The starting design is a 116-residue nanobody (VHH) that sits against a largely helical surface of a gammaproteobacterial glycosyltransferase, using CDR2, CDR3 and part of its framework. Structures and outcomes alike are computed, and none comes from an assay.

Target sequence: MTYKYPDAVLMIFCKAPIAGQVKTRLTTELTAEQAMQVHIELTYRTLQLATGSNLCPVQLWCTPSTDHPFFTVSAQIWHVNIKRVGFR

Starting design: EVQLVESGGGLVQAGGSLRLFCAASGFSSSDSITAWLRQAPGKRREWVALIFPLGGTLYADSVKDRFTISRDNAKNTVSLQMNSLKPEDTAIYFCARYSYTRPPLWGQGTQVTVSS

Folding the sequences together gives this model.
């Protein structure tokens, strides 16, 4: 694998996609479920841009934990490492 | 038990077309992400196309403008129209369906072989 900057990392920070807990300022126009779906789609479009750039390895930094199925599936689809924000 | 079943694979000449189908019982395409992935011999499984619950689509650069993912909610199916096929598109194609609250479901895969 050849990256333009192999010694760097690109960190993408992402909250678990739980309805009512993400993109809540959108809920004046959207349901909590729809706002969560927007969150998911934006995350994947960001991942495509980051991984397609071939600049450096990409990491997905997850909160509150890495345990949510969305993160584990996303790591498989995008071939990225997942990390937990703010914990050992 | 909910299952995903892929169909539509086969042998086709370069430049030809195929349409793959992903059908499921019980796991709605309208509130889940459905993804098509492929695995060529000696390579890791790679995503090809995604359709989001709200209808947005995302394509890998290698298939953009040649492949089209679409959804029929009434039949609970997602399809992948593959045009202008190349030998490098030869792979086992898998569908996966997942939501933020459910573990992913994988199909068993369908073989696509593109001869030169």
């Amino acid at each position: 694998m050849t990256y333009k900057y192999p010694d760097a990392v690109l960190m993408i920070f992402c909250k678990a996609p739980i309805a009512g807990q993400v993109k809540t300022r959108l809920t004046t126009e959207l349901t909590a479920e729809q706002a969560m779906q927007v969150h998911i789609e934006l995350t994947y479009r960001t991942l495509q841009l980051a991984t397609g750039s071939n600049l450096c390895p990409v990491q997905l930094w997850c909160t509150p934990s890495t345990d949510h199925p969305f993160f584990t599936v996303s790591a498989q689809i995008w071939h990225v490492n997942i990390k937990r924000v703010g914990f050992r | 038990e909910v299952q995903l079943v892929e169909s539509g694979g086969g042998l086709v000449q370069a430049g030809g077309s195929l349409r793959l189908f992903c059908a499921a019982s019980g796991f709605s395409s309208s509130d889940s992400i459905t993804a098509w992935l492929r695995q060529a011999p000696g390579k890791r499984r790679e995503w090809v196309a995604l359709i989001f619950p709200l209808g947005g689509t995302l394509y890998a650069d290698s298939v953009k403008d040649r492949f089209t993912i679409s959804r029929d909610n009434a039949k609970n199916t997602v399809s992948l129209q593959m045009n202008s096929l190349k030998p490098e598109d030869t792979a086992i194609y898998f569908c996966a369906r997942y939501s933020y609250t459910r573990p992913p479901l994988w199909g068993q895969g369908t073989q696509v072989t593109v001869s030169s």

Numbering is sequential along each chain rather than by an antibody scheme. In CDR2, L50, F52, P53, L54 and L58 cover a target helix bearing Q37, E41, Y44, R45 and Q48, while T57 and Y59 make backbone hydrogen bonds to target R45 and Q48. In CDR3, Y98 hydrogen-bonds to target Y44, Y100 lies against target M36, Q37 and I40, and P104 touches target V73. Framework W47 rests on target Q48, I77 and W78, and binder R44 and R45 meet target H79. Each trial is compared with the working design, the best so far.

In trial 1, the predicted affinity conferred by F52->H + G56->W trails that of the working design. F52 lay against target E41 and Y44, and G56 only grazed target E41 and R45. A more polar ring or the added bulk could be responsible, but the variant has no reliable pose to show which.

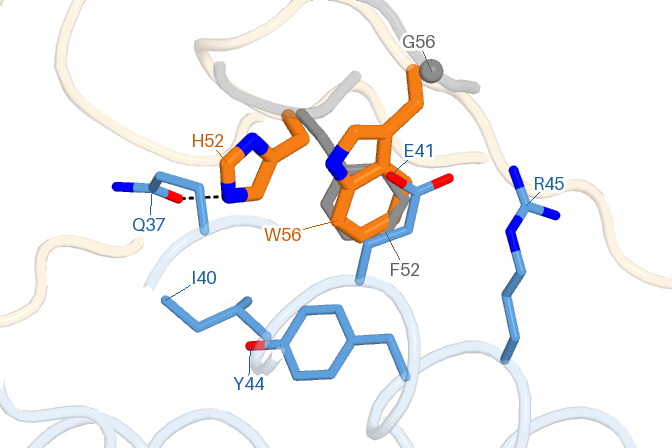
F52->H + G56->W near target E41, Y44 and R45, with old side chains gray, new ones orange and target residues blue. Here and below, any dashes link polar atoms that lie close in one sampled model; the text follows the consensus of the predictions, so the two can differ.

In trial 2, what L58->T + Y100->L does is reduce predicted binding. T58 hydrogen-bonds to target Q48 but gives up leucine's packing against target Y44, R45, Q48 and W78. L100 finds target P17, M36, I40, H68 and F70, while binder Y98 loses its hydrogen bond. One polar contact may be poor compensation for the surface that L58 covered.

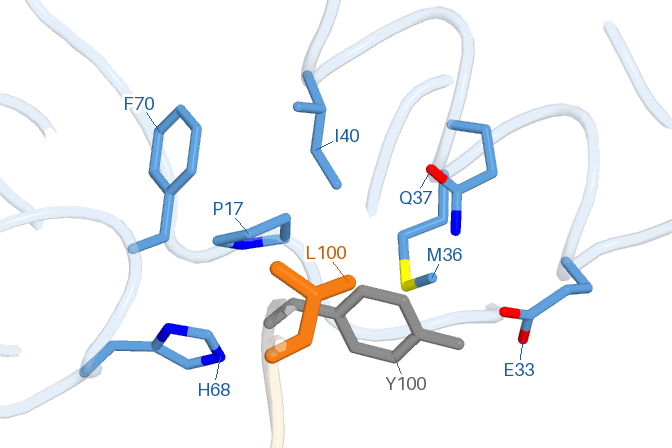
Y100->L among target P17, M36, I40, H68 and F70.

Trial 3, F52->Y + T57->P, counts as a large loss in predicted binding. No dependable pose emerges. Tyrosine adds a hydroxyl to the ring beside target E41 and Y44, and proline constrains a backbone that hydrogen-bonded to target R45. Either could disturb the fit of CDR2.

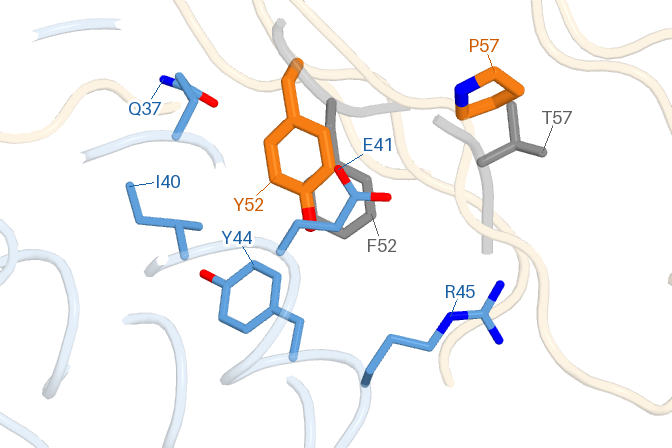
F52->Y + T57->P near target E41, Y44 and R45.

In trial 4, with Y98->F + Y100->I built in, the target is expected to find the binder an essentially unchanged partner. F98 keeps target V73 and I77 but lacks the hydroxyl that bonded to target Y44, and I100 retains only target M36. Neither tyrosine appears essential.

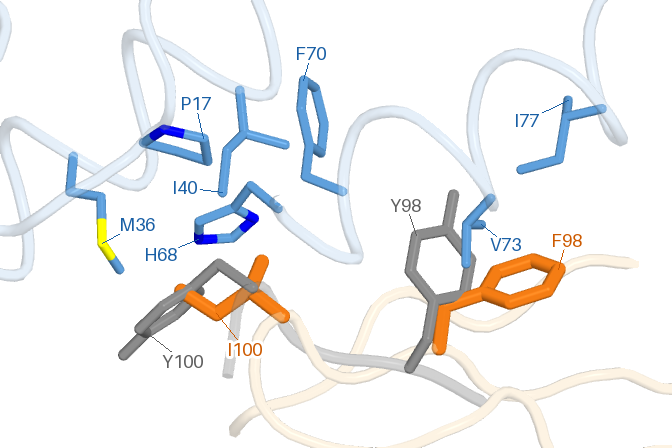
Y98->F + Y100->I near target M36, I40, V73 and I77.

In trial 5, grafting G56->D + P104->K onto the working design greatly loosens its predicted grip. The pose is uncertain, so the contacts offer no explanation. Aspartate brings negative charge toward target E41, and lysine puts a charge where proline touched the nonpolar target V73.

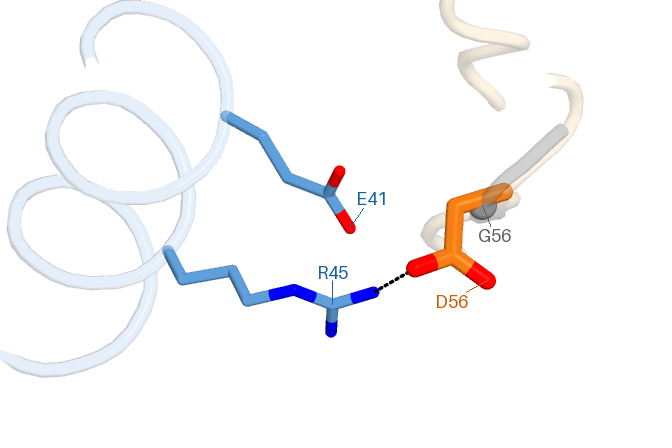
G56->D beside target E41 and R45.

In trial 6, the predicted affinity conferred by Y98->S + P104->L exceeds that of the working design. S98 keeps only target V73, whereas L104 reaches target V73, Q76 and I77 and adds a backbone hydrogen bond to Q76. Binder L50 shifts from target Y44 to I77, binder Y100 trades target M36 and H68 for F70, and binder P103 meets target T72. The smaller serine may make room for leucine on this nonpolar patch. Both changes are carried forward.

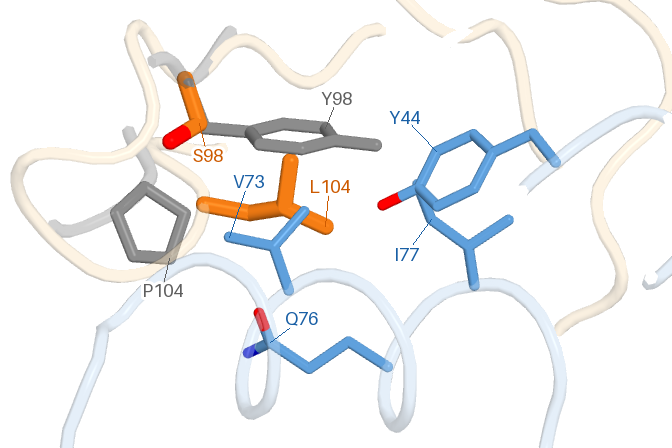
Y98->S + P104->L near target Y44, V73, Q76 and I77.

In trial 7, G56->D + T57->L leaves predicted binding about as it was. D56 touches target E41 despite their like charges, and L57 preserves the backbone bond to target R45. Binder L104 loses its hydrogen bond. Aspartate is tolerated here, which points toward lysine in trial 5, although the backgrounds differ.

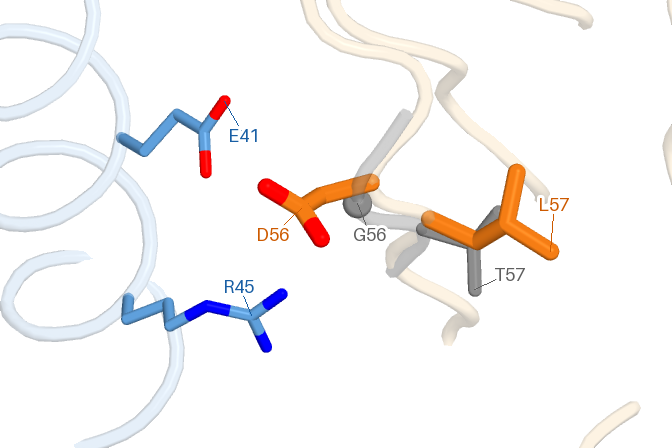
G56->D + T57->L beside target E41 and R45.

Trial 8, F52->H + L58->F, amounts to a heavy loss in computed binding. The variant cannot be placed with confidence. Histidine again replaces the nonpolar ring against target E41 and Y44, and phenylalanine may fit poorly where leucine lay among target R45, Q48 and W78.

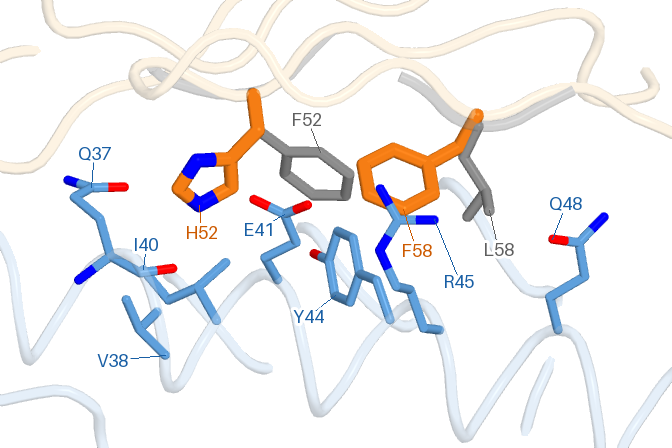
F52->H + L58->F laid onto the earlier design's pose, near target E41, Y44, R45 and Q48.

In trial 9, given S98->D + Y100->R, the target is predicted to find the binder a much looser partner. R100 forms a salt bridge with target E33 but abandons tyrosine's packing on target I40 and F70, and D98 sets a charge against target V73. The salt bridge probably cannot repay the cost of bringing charges to this nonpolar surface.

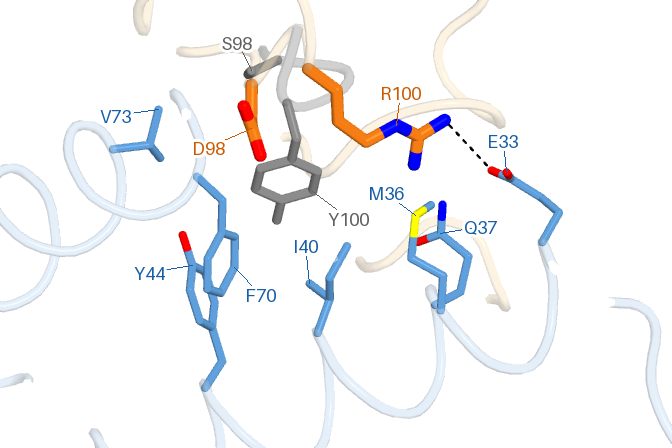
S98->D + Y100->R near target E33, I40, F70 and V73.

In trial 10, adding P53->R + L58->W sharply weakens the modelled grip. No trustworthy pose is obtained. Arginine replaces a compact, rigid residue against target Q37, and tryptophan may be too large for the leucine site by target Q48 and W78.

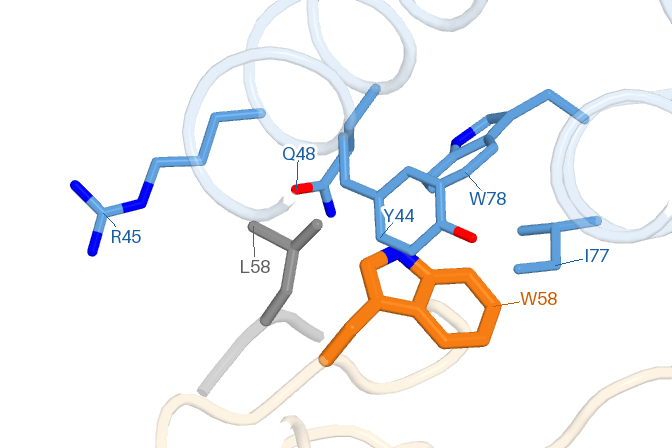
L58->W among target Y44, R45, Q48, I77 and W78.

In trial 11, the computed affinity conferred by L58->H + Y100->H falls far below that of the working design. The pose is again unresolved. Polar imidazoles replace both the leucine against target W78 and the tyrosine against target I40 and F70, plausibly weakening two hydrophobic contacts at once.

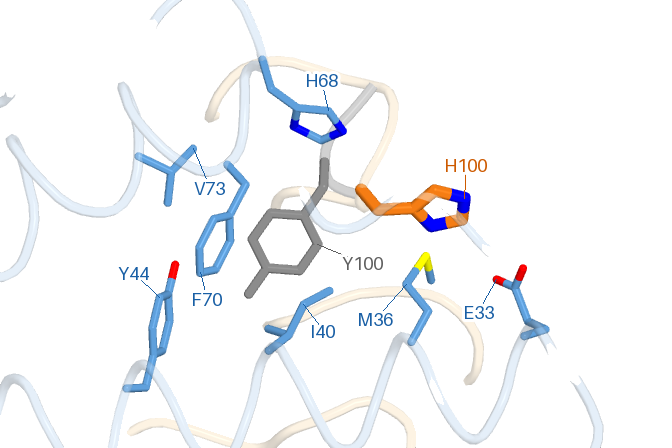
Y100->H near target M36, I40, H68 and F70.

In trial 12, the effect of L54->G + L104->P is to cut predicted binding steeply. G54 hardly reaches target Q37, on which leucine rested. P104 holds target V73 but loses Q76 and I77. Both positions shed contact, so the loss cannot be assigned to the restored proline alone.

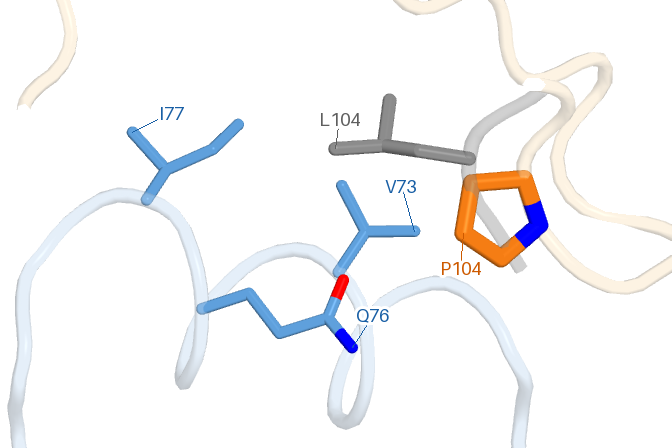
L104->P beside target V73, Q76 and I77.

Trial 13, Y59->E + R102->K, is roughly neutral for predicted binding. E59 keeps the backbone bond to target Q48, which needs no particular side chain, and K102 skims target P69 and V73 as arginine did. Binder L104 again loses its bond to target Q76, suggesting that this bond is dispensable.

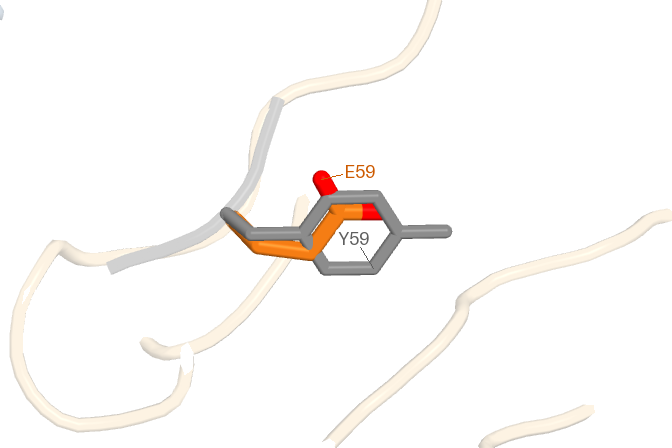
Y59->E, with no target residue close enough to be drawn.

In trial 14, with Y100->I + L104->Q introduced, the target is expected to find the binder a far looser partner. I100 contacts target P17, M36, I40 and H68, but the polar Q104 keeps only target V73. Since isoleucine was tolerated in trial 4, the loss of L104 is the likelier cause.

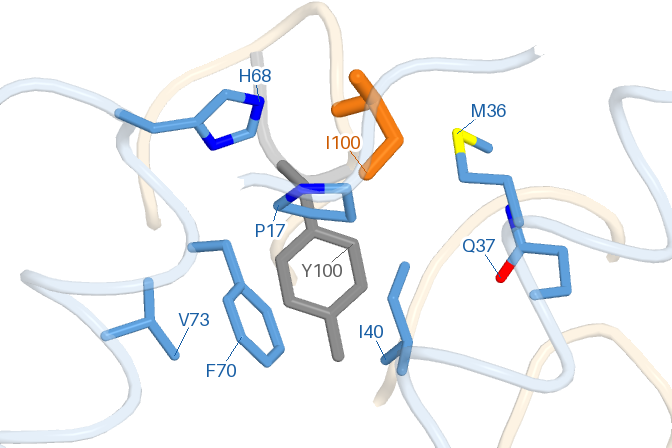
Y100->I among target P17, M36, I40, H68 and F70.

In trial 15, grafting on L54->Q + L104->H greatly loosens the predicted grip. The variant lacks a credible pose. Polar side chains replace the leucines against target Q37 and against target V73, Q76 and I77, and the result is consistent with a preference for nonpolar packing at one or both sites.

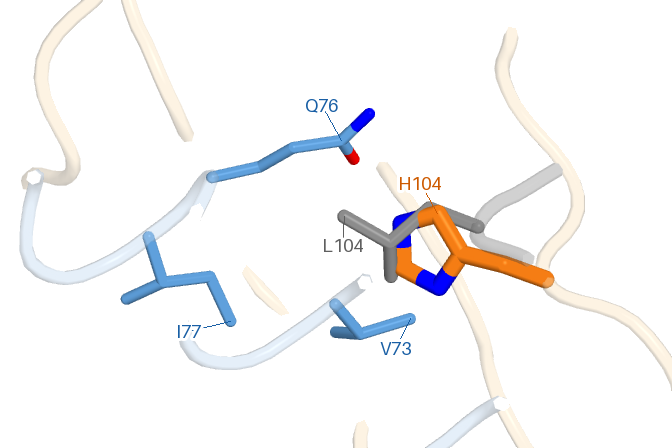
L104->H beside target V73, Q76 and I77.

In trial 16, the modelled affinity conferred by F52->L + T57->N trails that of the working design. L52 still lies against target E41 and Y44, but N57 loses the backbone bond to target R45 and makes no stable contact. Either the missing bond or the missing aromatic ring could account for the decline.

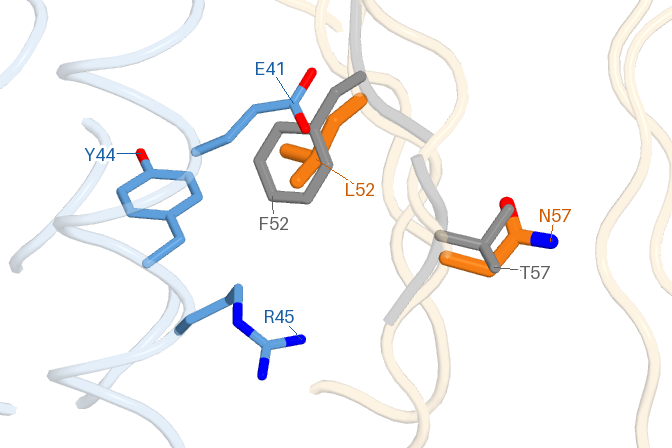
F52->L + T57->N near target E41, Y44 and R45.

In trial 17, what I33->P + F52->G does is reduce predicted binding severely. P33, in CDR1, touches target Y44 as isoleucine did, but G52 loses Y44 and only brushes target E41. Binder P53 picks up target I40 and E41, while binder T57 loses its backbone bond. Removing the ring probably lets CDR2 settle less favorably.

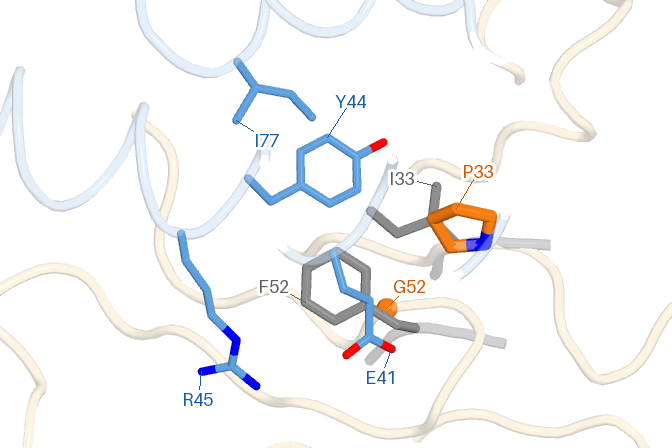
I33->P + F52->G near target E41, Y44, R45 and I77.

Trial 18, L50->I + Y100->T, counts as a gain in predicted binding. I50 rests on target Y44, where leucine touched target I77. T100 keeps target I40, gives up F70 and makes a backbone hydrogen bond to target H68. These β-branched side chains may fit more snugly, but similar contacts appear in weaker variants and do not fully explain the gain. Both changes are carried forward.

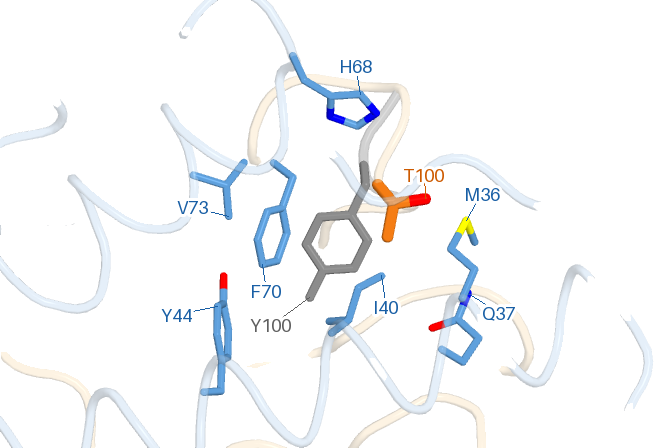
Y100->T near target I40, H68 and F70.

In trial 19, with D31->A + T57->S built in, the target is predicted to find the binder much the same partner. A31 in CDR1 remains at the fringe of target Q37, and S57 preserves threonine's backbone bond to target R45, so the interface is scarcely altered.

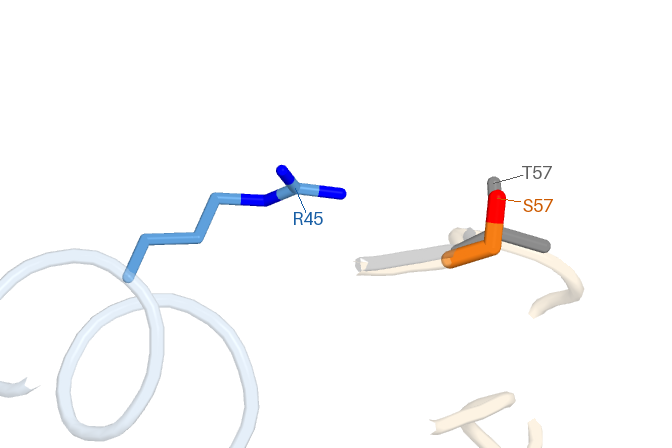
T57->S beside target R45.

The best design is that of trial 18, carrying L50->I + Y98->S + Y100->T + P104->L. Its predicted binding is far better than that of the starting design, and its modelled interface is moderately confident.

Final design: EVQLVESGGGLVQAGGSLRLFCAASGFSSSDSITAWLRQAPGKRREWVAIIFPLGGTLYADSVKDRFTISRDNAKNTVSLQMNSLKPEDTAIYFCARSSTTRPLLWGQGTQVTVSS

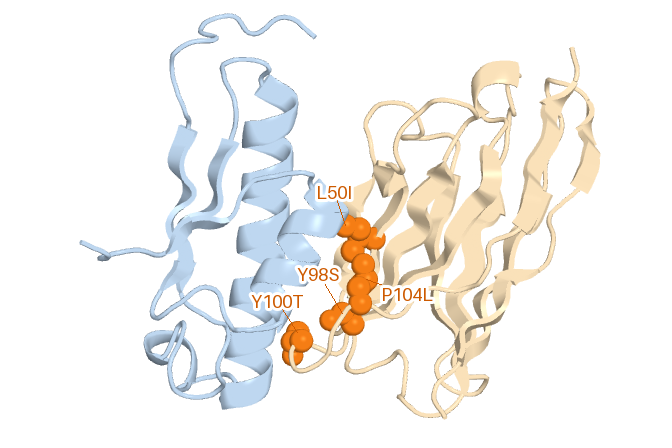
The final complex, with the target pale blue, the binder pale orange and side chains that differ from the start as orange spheres.

For this target, the predictions favor nonpolar cover around its Y44, supplied by binder I33, I50, F52 and L58, with P53 and L54 against target Q37. Every variant replacing F52, L54 or L58 fares worse, although each carries a second change. The framework contacts of binder R44, R45 and W47 persist but are untested. Binder positions 57 and 59 bond through the backbone and tolerate some variety, provided those bonds to target R45 and Q48 survive.

In CDR3, the predictions favor a small serine at 98 paired with leucine at 104 over target V73, and a compact, uncharged threonine at 100 by target I40 and H68. They argue against charges at 98 and 100, polar or charged replacements at 104, rings at 58, and trading nonpolar packing for a single hydrogen bond or salt bridge.